# Minibinder variants against a Scytonema YbjN domain-containing protein

Target sequence: MTNPEISQLLPILQQNGFVTQLLPASNEFPNEQLFVALGTEHKYQTWKLEMLLLPGVDDPPLLQLFLLLPLEVRETAILNLVSVIVYLNDRLPLPGFGFNWQDGIIYYRLIVPCPNQELDGEAILGTIRMICYLVDEFVEILEDVAQGNKNQEQGMQAIEQKIAG

Starting minibinder: KEELIARIREAENADELAAAFEEIEDAVEAGDLDGIDEVLDVFFSASVRSKIANPDDEDGEELFDYLLTEMLLTERELR

Computed backbone of the complex, before any changes:
């Protein structure tokens, strides 16, 4: 039983205007990686979405979508930020956002099962678009909390306002 | 590193980005990894932006693809 090739996603992504880059597997990283450049409205930044099939998992294969958010995080704001991330994820249709304690980095990570050893290009494209939407909706709130401009309660209130609107 | 980041952000073509990437490679080879993650993030953004701004430059497109691949491989090896 063989996992699908992640390169199968290139045509549908490129036809939809995404800049993509495929990296080969190596001895130290056994799976190919597919990087997708995502344009966002946040400060006109370009985000780097990483996609890969998790190594050693094939029943079903699991596609990881990982988006690192290069936002500065003040040490004094970390507990507020983590609390707000947990609050936000509880309210998302596709959770979710995360925080890497070792590197101090905010991210978005999602795992998508791939039944029948197949990559569903249309579903994956829709998932990428949903990730863009969620990041665009909430990244400024996460940044404000990360920088100490909002405390935990203010971050949670801002999230509720976004969801109600 | 701040001067390098500024030059990367101001880069308008593949040749300017290639010059900046040589400095990134030199820093990695020298073990000067302080702030390298921010430099790589800025390089990615600038490369994508420059590639989008120059859609019909076939020679530049090949260099952008090369630079993006090398940048991403460098980042993977540092992790």
């Amino acid at each position: 039983m063989t996992n699908p090739e992640i390169s199968q996603l290139l045509p549908i992504l490129q036809q939809n205007g995404f800049v993509t880059q495929l990296l080969p597997a190596s001895n130290e990283f056994p799976n190919e990686q597919l990087f997708v450049a995502l344009g966002t409205e946040h400060k006109y930044q370009t985000w780097k979405l990483e996609m890969l099939l998790l190594p050693g998992v094939d029943d079903p294969p699991l596609l990881q979508l990982f988006l690192l958010l290069p936002l500065e995080v003040r040490e004094t704001a970390i507990l507020n930020l983590v609390s707000v991330i947990v609050y936000l994820n509880d309210r998302l249709p596709l959770p979710g956002f995360g925080f890497n304690w070792q590197d101090g980095i905010i991210y978005y990570r999602l795992i998508v099962p791939c039944p029948n050893q197949e990559l569903d290009g249309e579903a994956i494209l829709g998932t990428i678009r949903m990730i863009c939407y969620l990041v665009d909706e909430f990244v400024e709130i996460l940044e404000d909390v990360a920088q100490g401009n909002k405390n935990q309660e203010q971050g949670m209130q801002a999230i509720e306002q976004k969801i109600a609107g | 590193k701040e001067e390098l980041i500024a030059r990367i952000r101001e880069a308008e073509n593949a040749d300017e980005l290639a010059a900046a990437f040589e400095e990134i490679e030199d820093a990695v080879e020298a073990g000067d990894l302080d702030g390298i993650d921010e430099v790589l993030d800025v390089f990615f953004s600038a490369s994508v932006r420059s590639k989008i701004a120059n859609p019909d430059d076939e020679d530049g497109e090949e260099l952008f693809d090369y630079l993006l691949t090398e940048m991403l491989l460098t980042e993977r090896e540092l992790r």

All structures and effects on binding described here were predicted by computer rather than measured.

## 1. R76H

The sequence containing R76H was predicted to bind more loosely than the starting design. On binder helix 4, R76 had rested against target L23 and F29 and hydrogen-bonded to target Q33 and the P24 backbone. Histidine kept only F29 and Q33, probably because it lacked arginine's reach.

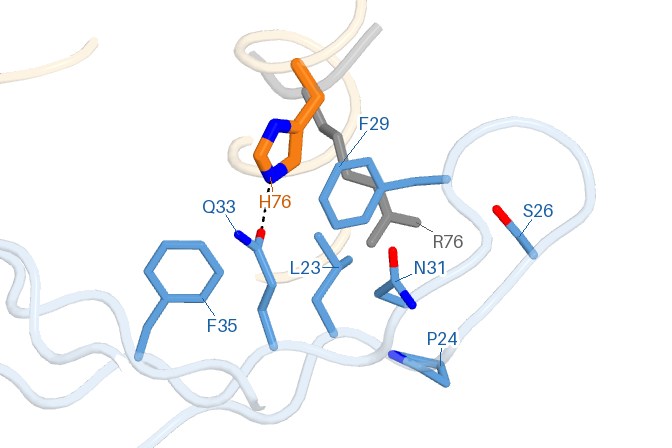
R76H near target L23, P24, F29 and Q33, with the old side chain gray, the new one orange and target residues blue. Here and below, any dashes link polar atoms that lie close in one sampled model; the discussion ignores those that don't recur across predictions.

## 2. V48W

Introducing V48W gave much looser predicted binding than the starting design. V48, on binder helix 3, had nestled among target V19, A37 and T46. With tryptophan, the binder could not be placed reliably, suggesting that the large ring did not fit there.

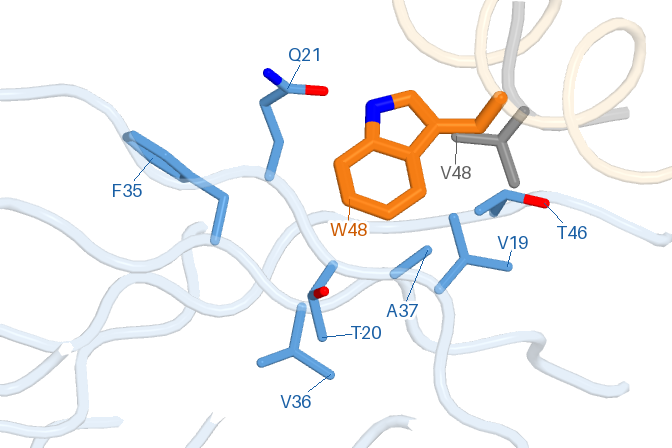
V48W beside target V19, A37 and T46.

## 3. F44Y and L73E

With F44Y and L73E, the predicted interaction was more favorable, and this variant became the running best. On helix 3, tyrosine kept phenylalanine's contacts with target A37 and K48, and added contact with target T46 and a hydrogen bond to the A37 backbone. On helix 4, E73 touched target L23, as leucine had.

Elsewhere, binder K51 met target V19, while binder T69 lost its hydrogen bond to target Q21. The new backbone bond was a plausible source of the gain, but this variant could not separate the two replacements.

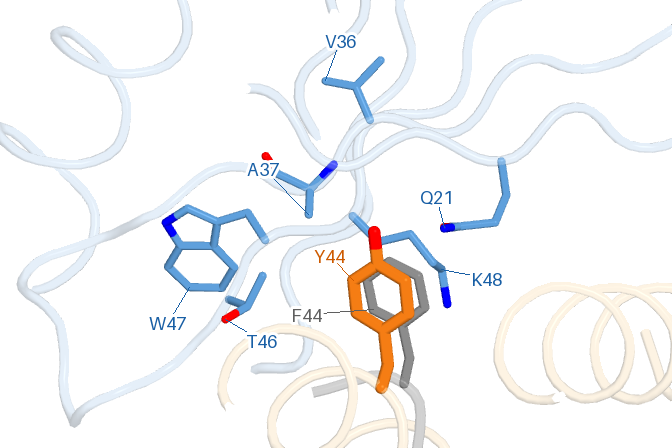
F44Y beside target A37, T46 and K48.

## 4. Y44H

Taken on its own, Y44H strongly disfavored predicted binding relative to the running best, leaving no dependable model of the complex. Histidine is also aromatic and polar, but it was probably too short to cover target A37, T46 and K48 and reach the A37 backbone as tyrosine had.

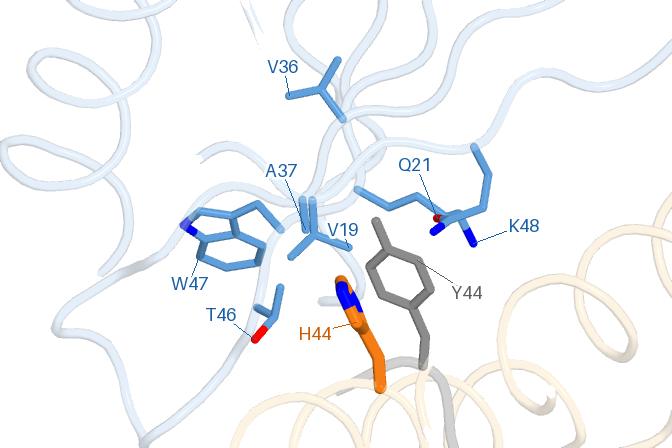
Y44H, laid onto the earlier design's pose, near target A37, T46 and K48.

## 5. S45E and L72Q

Put simply, S45E with L72Q was predicted to make the binder stick far less tightly, and its placement became uncertain. On helix 3, S45 had hydrogen-bonded to the target T46 backbone. On helix 4, L72 had lain against target Q21, L23, F35 and K48. A longer, charged side chain at the first site or a polar one at the second could each have been responsible.

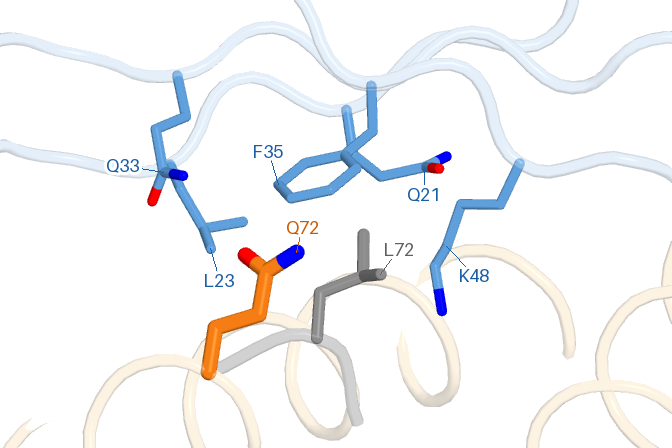
L72Q, laid onto the earlier design's pose, near target Q21, L23, F35 and K48.

## 6. L33T and Y44F

The sequence containing L33T and Y44F bound much more loosely than the running best in the prediction. Binder position 33, in a loop, made no lasting target contact with either side chain. F44 still touched target A37, T46 and K48, but had no hydroxyl for the backbone bond. Binder T69 regained its bond to target Q21, evidently without making up the loss.

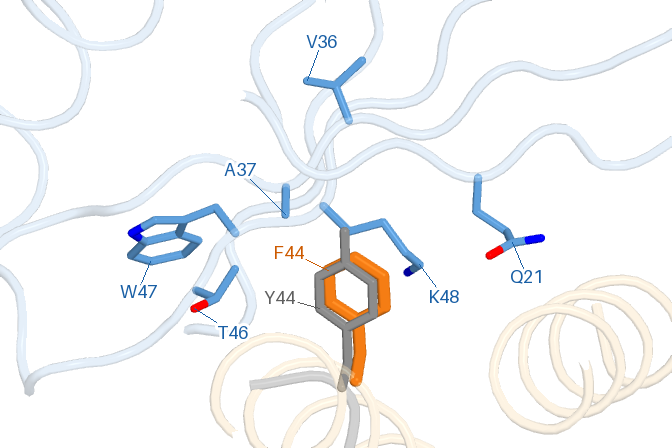
Y44F beside target A37, T46 and K48.

## 7. Y44F and E75D

Introducing Y44F with E75D gave much looser predicted binding. The bond to the target A37 backbone disappeared again, as did binder K51's contact with target V19. On helix 4, the shorter D75 preserved glutamate's salt bridge to target K48, so keeping that charge pair was not enough.

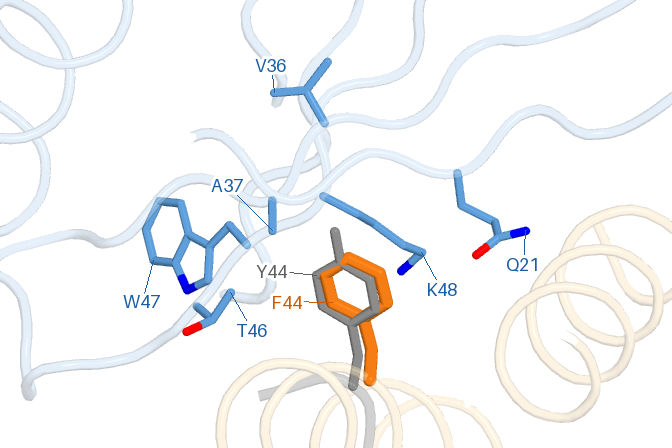
Y44F near target V36, A37, T46 and K48.

## 8. Y44F

With Y44F alone, the predicted interaction was less favorable than in the running best. The ring stayed against target A37 and K48 but lost T46 and the backbone bond. Binder K51 left target V19, and binder T69 bonded to target Q21.

This variant isolated the hydroxyl and supported its role in variant 3. The drop was smaller than in variants 6 and 7, hinting that L33T and E75D carried costs of their own, which their contacts did not explain.

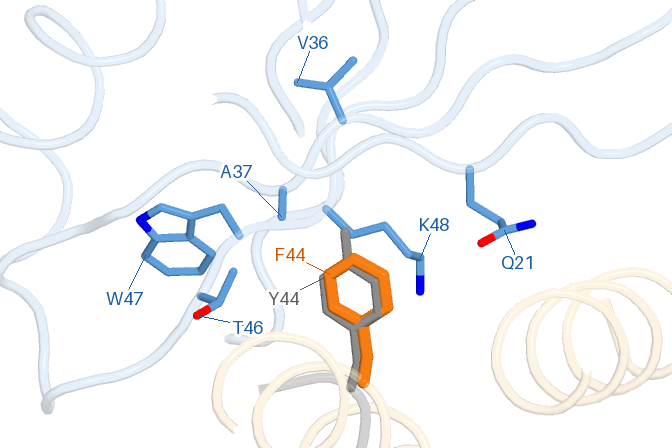
Y44F near target A37, T46, W47 and K48.

## 9. I52P and L72F

Taken as a pair, I52P and L72F strongly disfavored predicted binding. P52 lost isoleucine's contact with target V19, and proline may also have distorted helix 3. F72 kept all of leucine's partners, although binder E73 left target L23 and binder T69 bonded to target Q21. Proline was the likelier culprit, but neither replacement was tested alone.

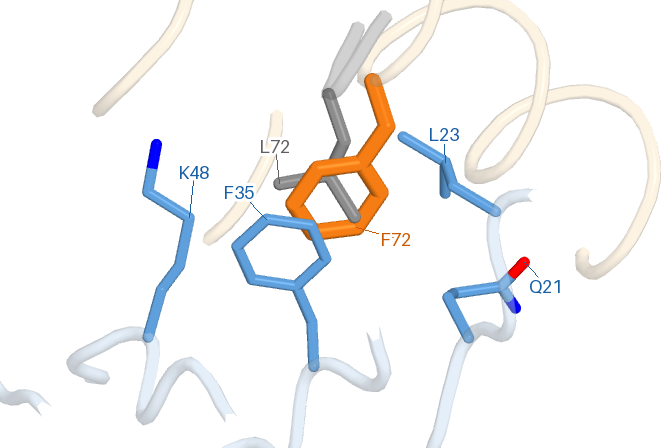
L72F among target Q21, L23, F35 and K48.

## 10. V48I

Put simply, V48I made the binder stick far less tightly in the prediction. Isoleucine still met target V19, A37 and T46, and binder T69 bonded to target Q21. However, binder Y44, one helical turn away, lost both its packing and its hydrogen bond with target A37. As with tryptophan, added bulk seemed to be the problem, here perhaps by displacing the tyrosine.

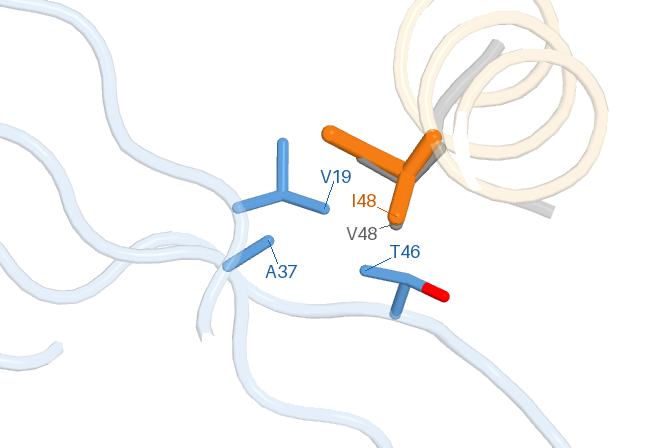
V48I among target V19, A37 and T46.

## 11. R79M

The sequence containing R79M was predicted to bind about as tightly as the running best, and was not kept. The binder's terminal R79 had sat near the similarly charged target K48, whereas methionine made no consistent contact. Any repulsion from this loop position was probably weak.

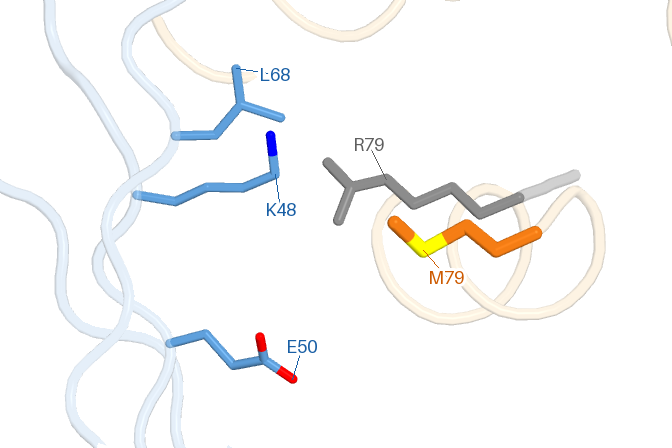
R79M with target K48, E50 and L68.

## 12. Y44H and V48W

Introducing Y44H with V48W gave much looser predicted binding and no reliable placement on the target. Each replacement had done the same alone. Shrinking one side chain evidently did not make useful room for enlarging the other around target A37 and T46.

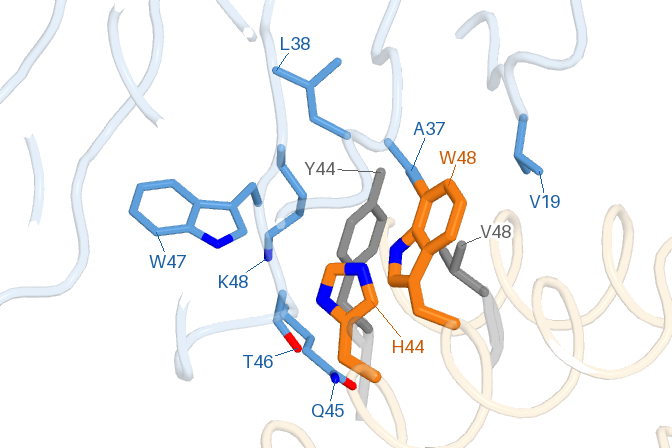
Y44H and V48W near target V19, A37, T46 and K48.

## 13. R76M

With R76M, the predicted interaction was far less favorable, and the binder's position was unresolved. In the running best, R76 touched target L23 and F29 and hydrogen-bonded to target Q33. Methionine offered a long chain but no comparable donor. Together with R76H, this suggested that the site needed both reach and a polar tip.

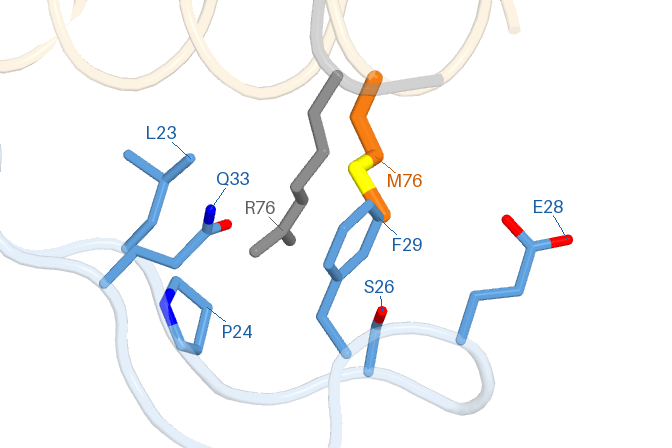
R76M, laid onto the earlier design's pose, near target L23, F29 and Q33.

## 14. E61Q

Taken on its own, E61Q favored predicted binding, and this variant became the running best, retaining F44Y and L73E. Neither side chain at this helix 4 position made sustained contact with the target, so contacts did not explain the gain. Removing a negative charge may have eased repulsion within the acidic binder or with the target.

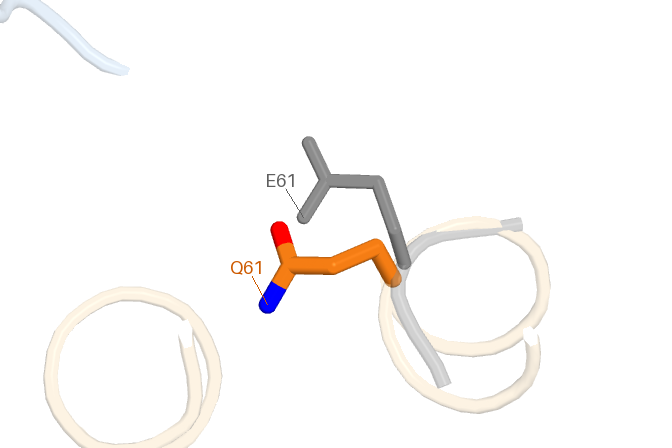
E61Q, with no target residue close enough to be drawn.

## 15. E75Q

Put simply, E75Q was predicted to leave the binder sticking about as before, and it was not carried forward. The salt bridge to target K48 became a hydrogen bond, and binder R79 came near that same lysine. A neutral polar partner of glutamate's length seemed sufficient.

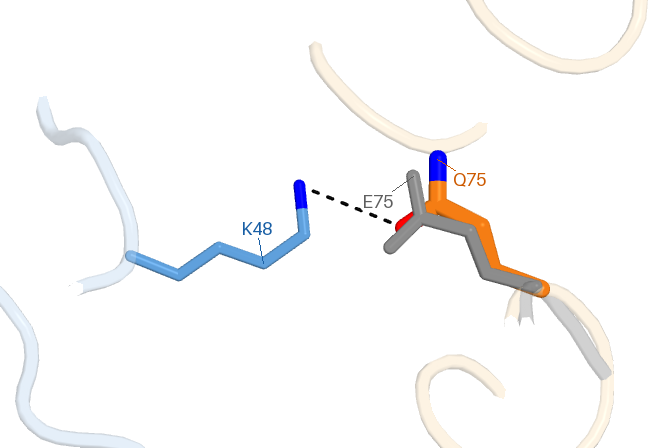
E75Q beside target K48.

## 16. Y44F and L72T

The sequence containing Y44F and L72T was predicted to bind much more loosely than the running best, with no trustworthy arrangement of the complex. Y44 had bonded to the target A37 backbone and touched target A37, T46, W47 and K48. The small, polar T72 probably covered target Q21, L23, F35 and K48 less well than leucine had, compounding the loss of the tyrosine hydroxyl.

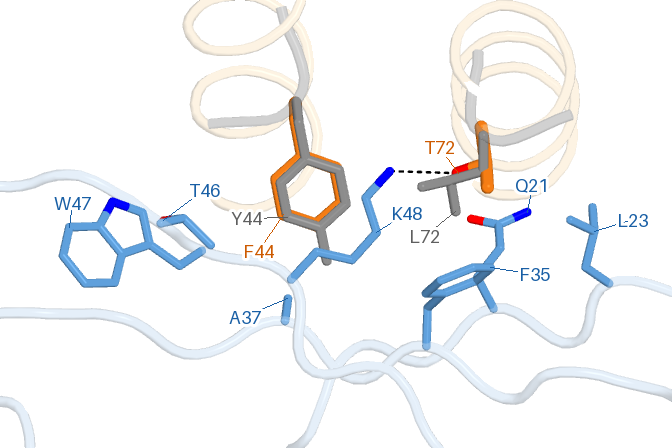
Y44F and L72T near target L23, F35, A37, T46 and K48.

## The best design and what the target favored

Variant 14, carrying F44Y, E61Q and L73E, was the best overall, with a confidently modelled interface and far better predicted binding than the start.

Final sequence: KEELIARIREAENADELAAAFEEIEDAVEAGDLDGIDEVLDVFYSASVRSKIANPDDEDGQELFDYLLTEMLETERELR

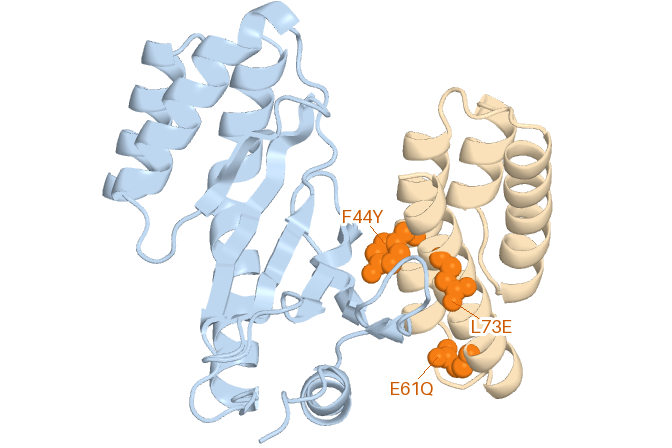
The whole final complex, with the target pale blue, the binder pale orange and side chains that differ from the start as orange spheres.

The predictions favored two binder helices laid across the target's strands and adjoining loops. On helix 3, they favored tyrosine at 44, bonding to the target A37 backbone, and compact valine at 48, against target V19, A37 and T46. Binder S45 bonded to the target T46 backbone, K51 and I52 covered target V19, and D41 formed a salt bridge with target K48.

On helix 4, they favored a long side chain with a hydrogen-bonding tip at 76, where arginine spanned target L23, F29 and Q33. Binder L72 covered the hydrophobic target L23 and F35, though it was never changed alone. Either glutamate or glutamine at 75 suited target K48, and glutamine was preferred at 61, away from the interface.

The predictions argued against extra bulk at binder position 48, phenylalanine or histidine at 44, and histidine or methionine at 76. On the weaker evidence of paired replacements, they also discouraged polar residues at 72, glutamate at 45, proline at 52, aspartate at 75 and threonine at 33.